Minibinder design against a Burkholderia BON domain-containing protein

The target was a BON domain-containing protein from Burkholderia.

Target sequence: MKSDATLGRDVEQELSRDPAGAAIAIEAADGVVTLTGTVDSMAERRAACGAAWSVKGVREVVDRLTVS

Starting binder: MSKKEKKQLKAIEKIAEELFKKEEKKILEEMAQKKQISENESFAVFDQALRRKAKENDYDIELVDLVLDEYEEVFAELFQ

All structures and outcomes here were computed, and none was checked by experiment.

The first variant carried N40->D, in the binder's second helix, where the asparagine rested against target M42. Introduced into the starting design, it produced no net change in predicted binding. The aspartate kept the M42 contact, suggesting that similar shape mattered more here than charge. The starting design remained the running best.

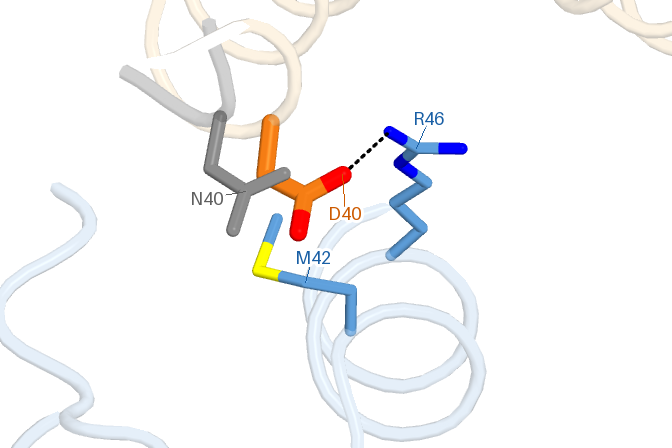
N40->D beside target M42 and R46, with the old side chain in gray, the new one in orange and target residues in blue. Only one of the repeated predictions is pictured each time, with dashes for its possible hydrogen bonds; a bond that most other predictions lack is treated as absent in the text.

R52->A replaced a second-helix arginine that lay against target W53 and formed a salt bridge with target E60. The modelled complex seemed far more loosely bound. The binder could not be placed reliably, probably because a methyl group supplied neither the charge for E60 nor much cover for the tryptophan.

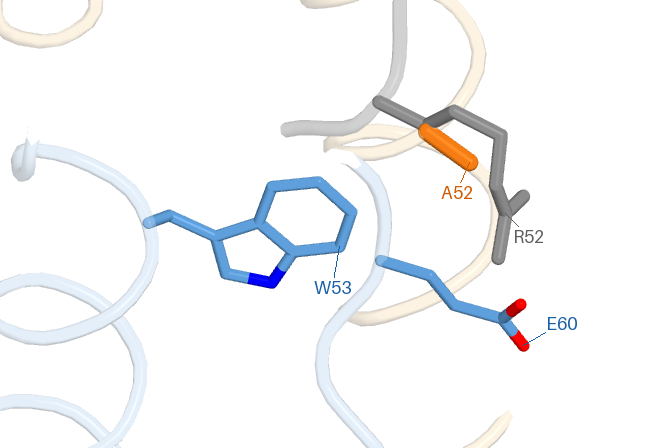
R52->A with target W53 and E60.

R52->M exchanged the same arginine, with its contacts to target W53 and E60, for a long neutral side chain. It was predicted to leave a much poorer binder than the running best. No dependable binding arrangement emerged, which suggested that length and hydrophobicity could not substitute for the positive charge.

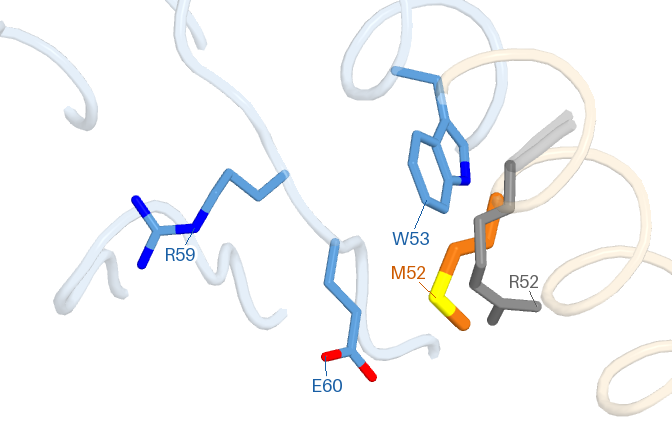
R52->M with target W53, R59 and E60.

Q48->N shortened a second-helix glutamine that lay against target W53 and hydrogen-bonded to both that residue and the backbone of target V61. The replacement produced a large gain in predicted binding. The asparagine kept all these contacts, and binder R52 now also nestled against target E60. The shorter, less flexible amide may have let the helix sit more snugly. This variant became the running best.

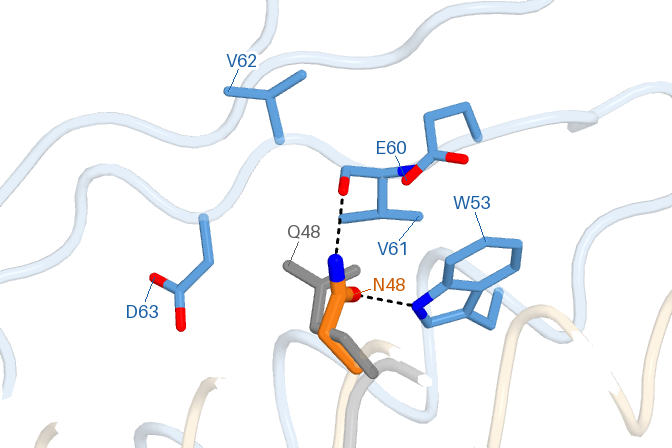
Q48->N with target W53, E60, V61, V62 and D63.

N48->T then altered the asparagine that bonded to target W53 and the V61 backbone. With threonine, the complex seemed far more loosely bound in the model, and the binder's placement was uncertain. A hydroxyl on a short, branched side chain probably could not reproduce the hydrogen bonds that either amide had made.

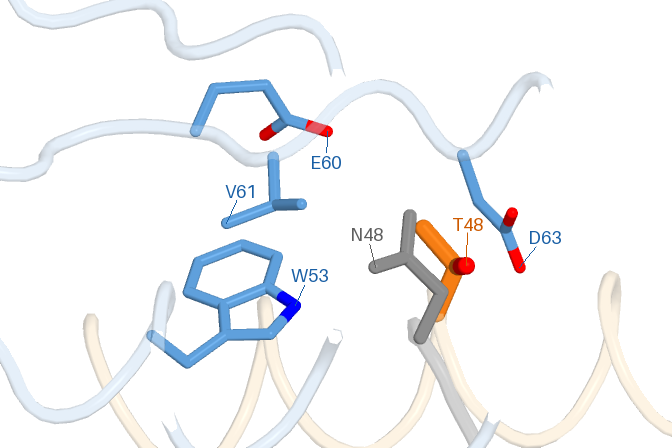
N48->T with target W53, E60, V61 and D63.

R51->W replaced a second-helix arginine that touched target G50 and W53 but also lay near the like charge of target R46. Against the running best, it was predicted to leave a far poorer binder. The model gave no trustworthy arrangement. Any relief of repulsion was apparently outweighed, perhaps because a rigid indole fitted this surface less well than a flexible arginine.

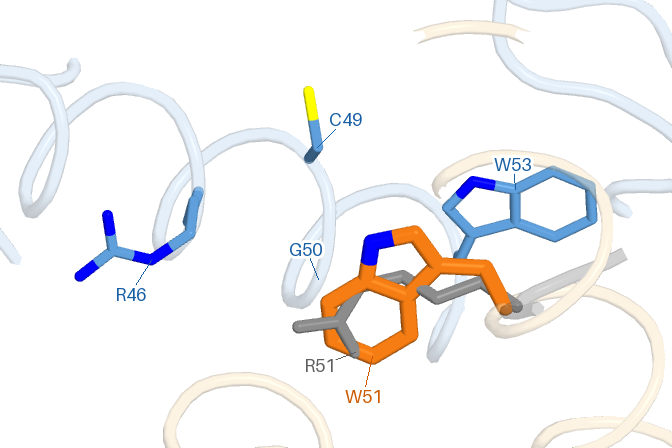
R51->W with target R46, C49, G50 and W53.

E41->D shortened the second-helix glutamate that formed a salt bridge with target R45. It produced a loss in predicted binding. The aspartate kept the bridge, while binder N40 gained a hydrogen bond to R45 and contact with target R45 and V67. The shorter acid may have pulled this end of the helix into a less favorable position, though the contacts alone did not explain the loss.

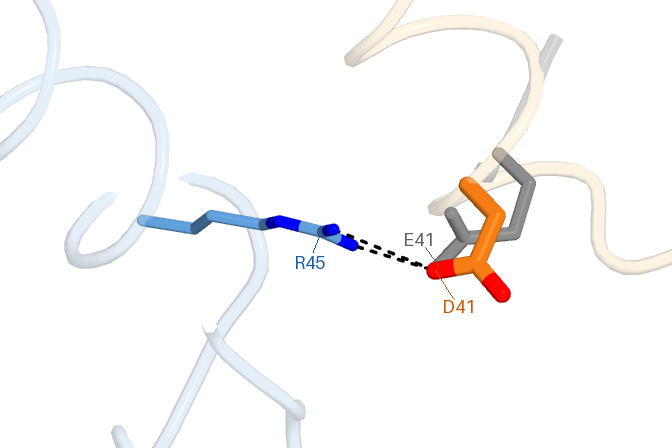
E41->D with target R45.

E41->N made the partner of target R45 both shorter and neutral. The predicted complex seemed more loosely bound. A hydrogen bond took the place of the salt bridge, and binder N40 made the same new contacts as in the aspartate variant. Since both short residues fell behind, the reach of glutamate probably mattered.

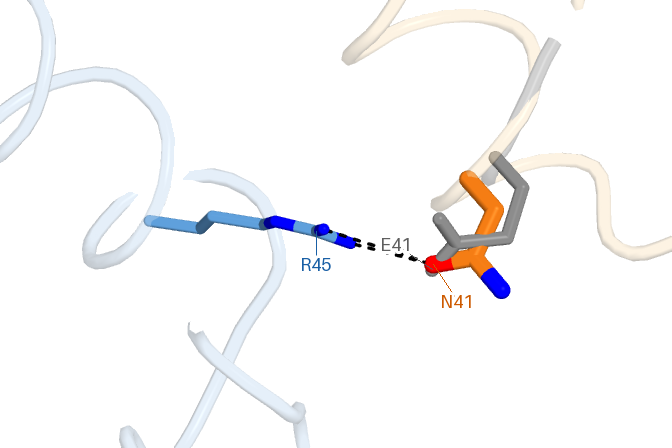
E41->N with target R45.

E41->I put a branched hydrocarbon in place of the glutamate paired with target R45. It was predicted to leave a much poorer binder, and no reliable placement was found. Unlike the aspartate and asparagine, isoleucine offered the arginine no polar partner, which likely explained the steeper drop.

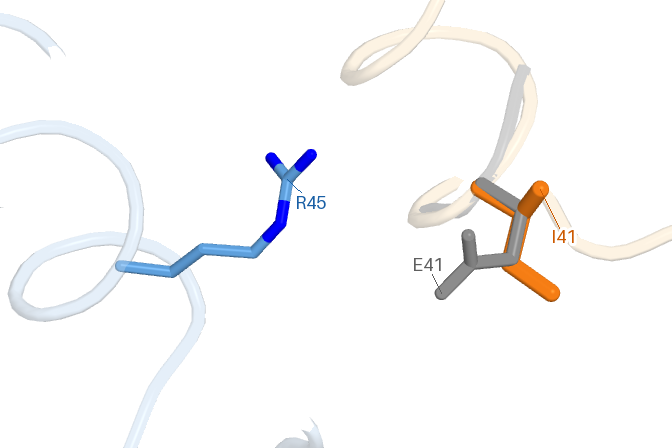
E41->I with target R45.

K55->L replaced a second-helix lysine that lay along target W53 and hydrogen-bonded to the backbone of target W53 and V55. Introduced into the running best, it produced a large loss in predicted binding. The binder's position became uncertain. Leucine had no amino group to offer the backbone carbonyls where the target helix ended, and hydrophobic contact alone was presumably not enough.

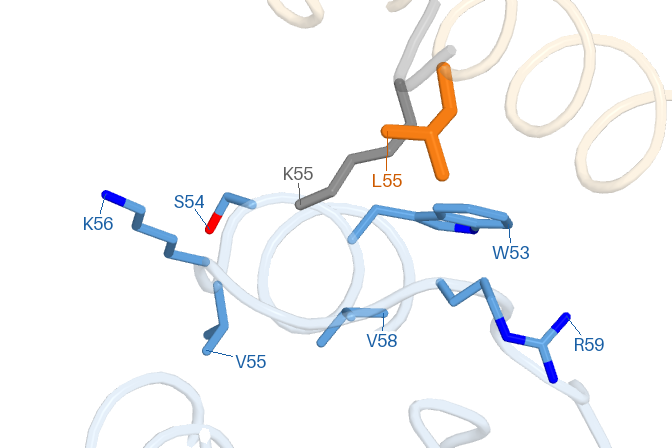
K55->L with target W53, S54, V55, K56, V58 and R59.

N40->M placed a longer, nonpolar side chain at the position touching target M42. The complex seemed more loosely bound in the prediction. The methionine still touched M42, so the contacts gave no clear cause. Together with the aspartate result, this hinted that the site preferred a small polar residue.

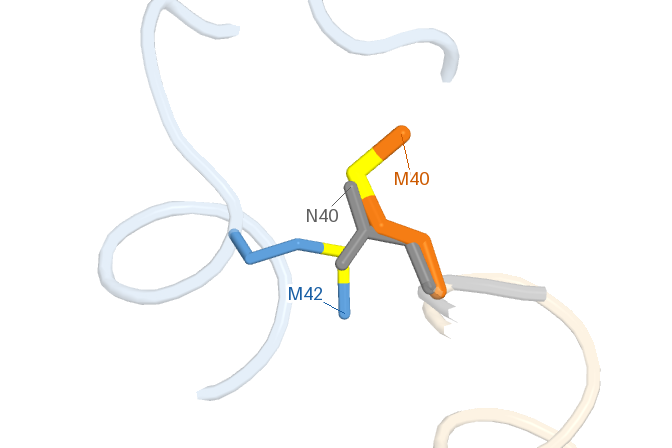
N40->M with target M42.

A44->V enlarged a second-helix alanine that only grazed target R45 and D63. Against the running best, it was predicted to leave a far poorer binder. The model did not settle on a convincing arrangement. Valine branches right next to the backbone and is less suited to helices than alanine, so it may have crowded the interface or strained the helix.

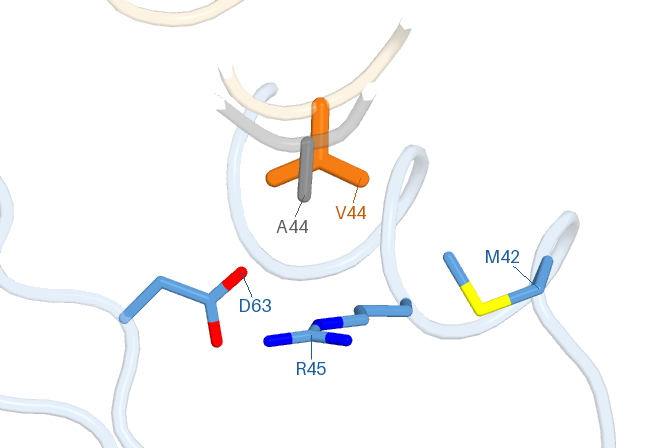
A44->V with target M42, R45 and D63.

K35->A trimmed a lysine in a binder loop that had no consistent contact with the target. It produced no net change in predicted binding. The alanine made no lasting contact either, as expected for a position outside the interface, and the replacement was not carried forward.

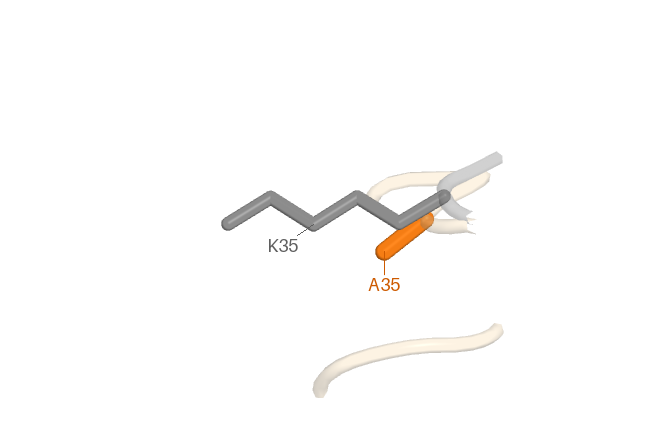
K35->A, with no target residue near enough to be drawn.

E41->R reversed the charge of the residue paired with target R45. With this replacement, the modelled complex seemed far more loosely bound. The binder had no well-defined placement, most likely because an attraction had become a repulsion between arginines.

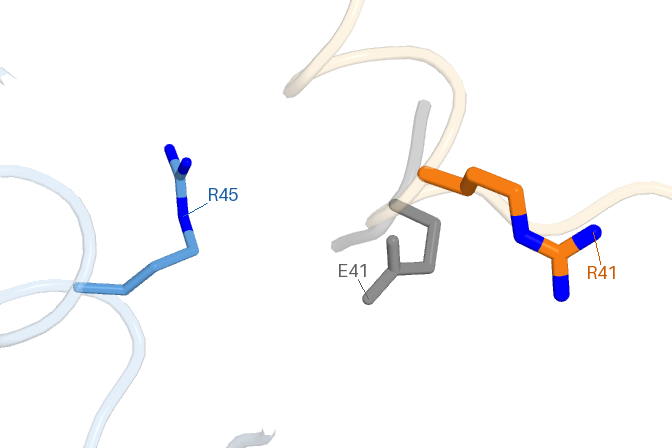
E41->R with target R45.

R52->S put a small polar residue in place of the arginine that, in the running best, lay against target W53 and E60 and formed a salt bridge with the latter. It was predicted to leave a much poorer binder. The serine still touched W53 and hydrogen-bonded to E60, but the salt bridge was gone. As with alanine and methionine, the likely shortfall was the lack of a long, positively charged side chain.

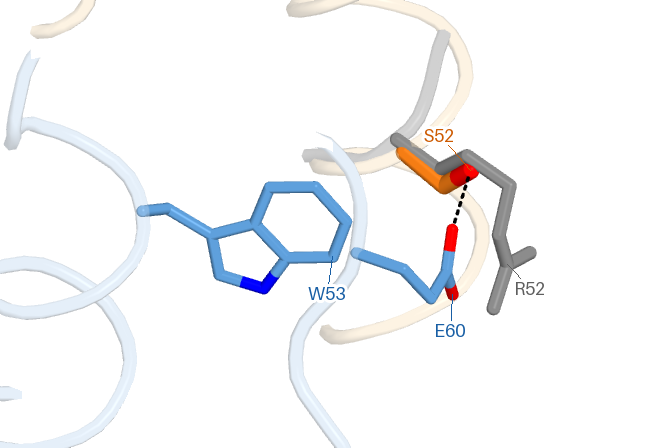
R52->S with target W53 and E60.

A44->M gave a long, unbranched side chain to the position that just brushed target R45 and D63. Introduced into the running best, it produced a gain in predicted binding. The methionine settled against target M42, R45, R46 and C49. Binder D47 gained a salt bridge with target R46 and binder N48 a hydrogen bond to target E60, while binder L68 lost contact with R46. Unlike valine, methionine could probably extend into this patch without crowding near the backbone. This variant, which also carried N48, became the running best.

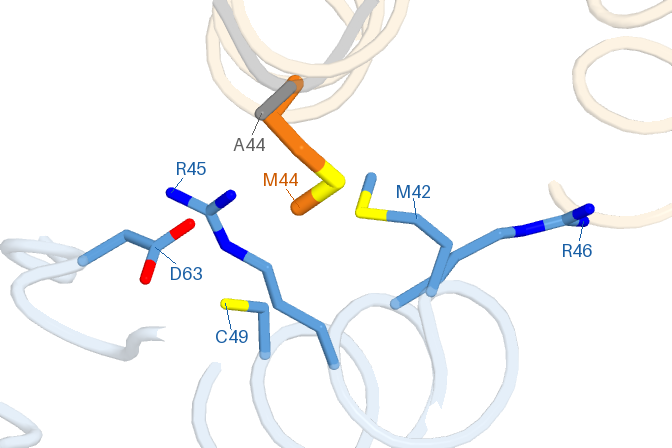
A44->M with target M42, R45, R46, C49 and D63.

R51->W was tried again, now alongside M44, with the arginine still touching target G50 and W53 and lying near target R46. The predicted complex seemed far more loosely bound. The tryptophan kept the G50 and W53 contacts, but binder M44 lost touch with target R46 and C49, and binder D47 lost its salt bridge to R46. The bulky ring may have shifted the helix and disturbed its neighbors.

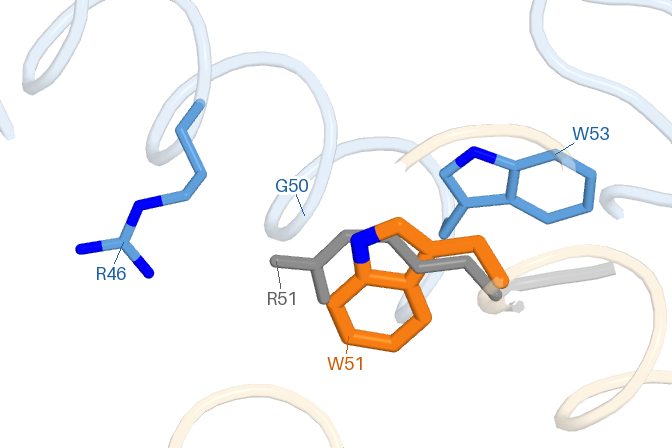
R51->W with target R46, G50 and W53.

I27->V slightly reduced a side chain in the binder's first helix that made no regular contact with the target. Against the running best, it was predicted to leave binding about unchanged. The valine also stayed out of the interface, which likely accounted for the result, and the replacement was not kept.

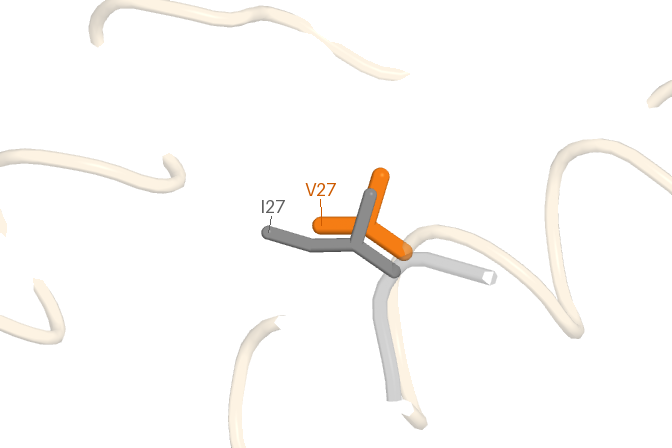
I27->V, with no target residue close enough to be shown.

The best design overall combined Q48->N and A44->M. It had a confidently modelled interface and was predicted to bind far better than the starting design.

Final binder: MSKKEKKQLKAIEKIAEELFKKEEKKILEEMAQKKQISENESFMVFDNALRRKAKENDYDIELVDLVLDEYEEVFAELFQ

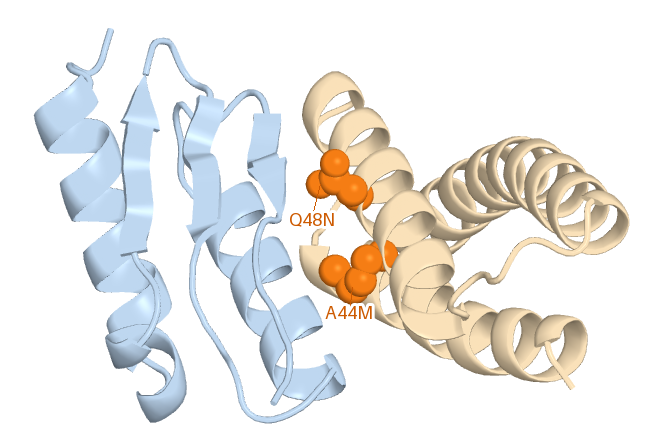
The whole final complex, with the target in pale blue, the binder in pale orange and side chains differing from the start as orange spheres.

The predictions favored a binder whose second helix carried most of the interface. Around target W53, they favored a short amide at binder position 48, bonding to W53, E60 and the V61 backbone, with long basic residues nearby: R51 over target G50, R52 paired with target E60, and K55 reaching the target backbone. Further along, they favored a full-length glutamate at 41 for target R45, a flexible methionine at 44 for the patch formed by target M42, R45, R46 and C49, and a small polar residue at 40. Binder D47 and the third-helix residues D65, D69 and E72 paired with target R46, and binder I61 touched target S54, although none of these was varied.

The models disfavored valine at 44, threonine at 48, tryptophan at 51, methionine at 40, and the neutral residues tried at 52 and 55. At 41, shortening the side chain was costly, and a nonpolar or positive one more so. The replacements at 27 and 35, outside the interface, made little predicted difference.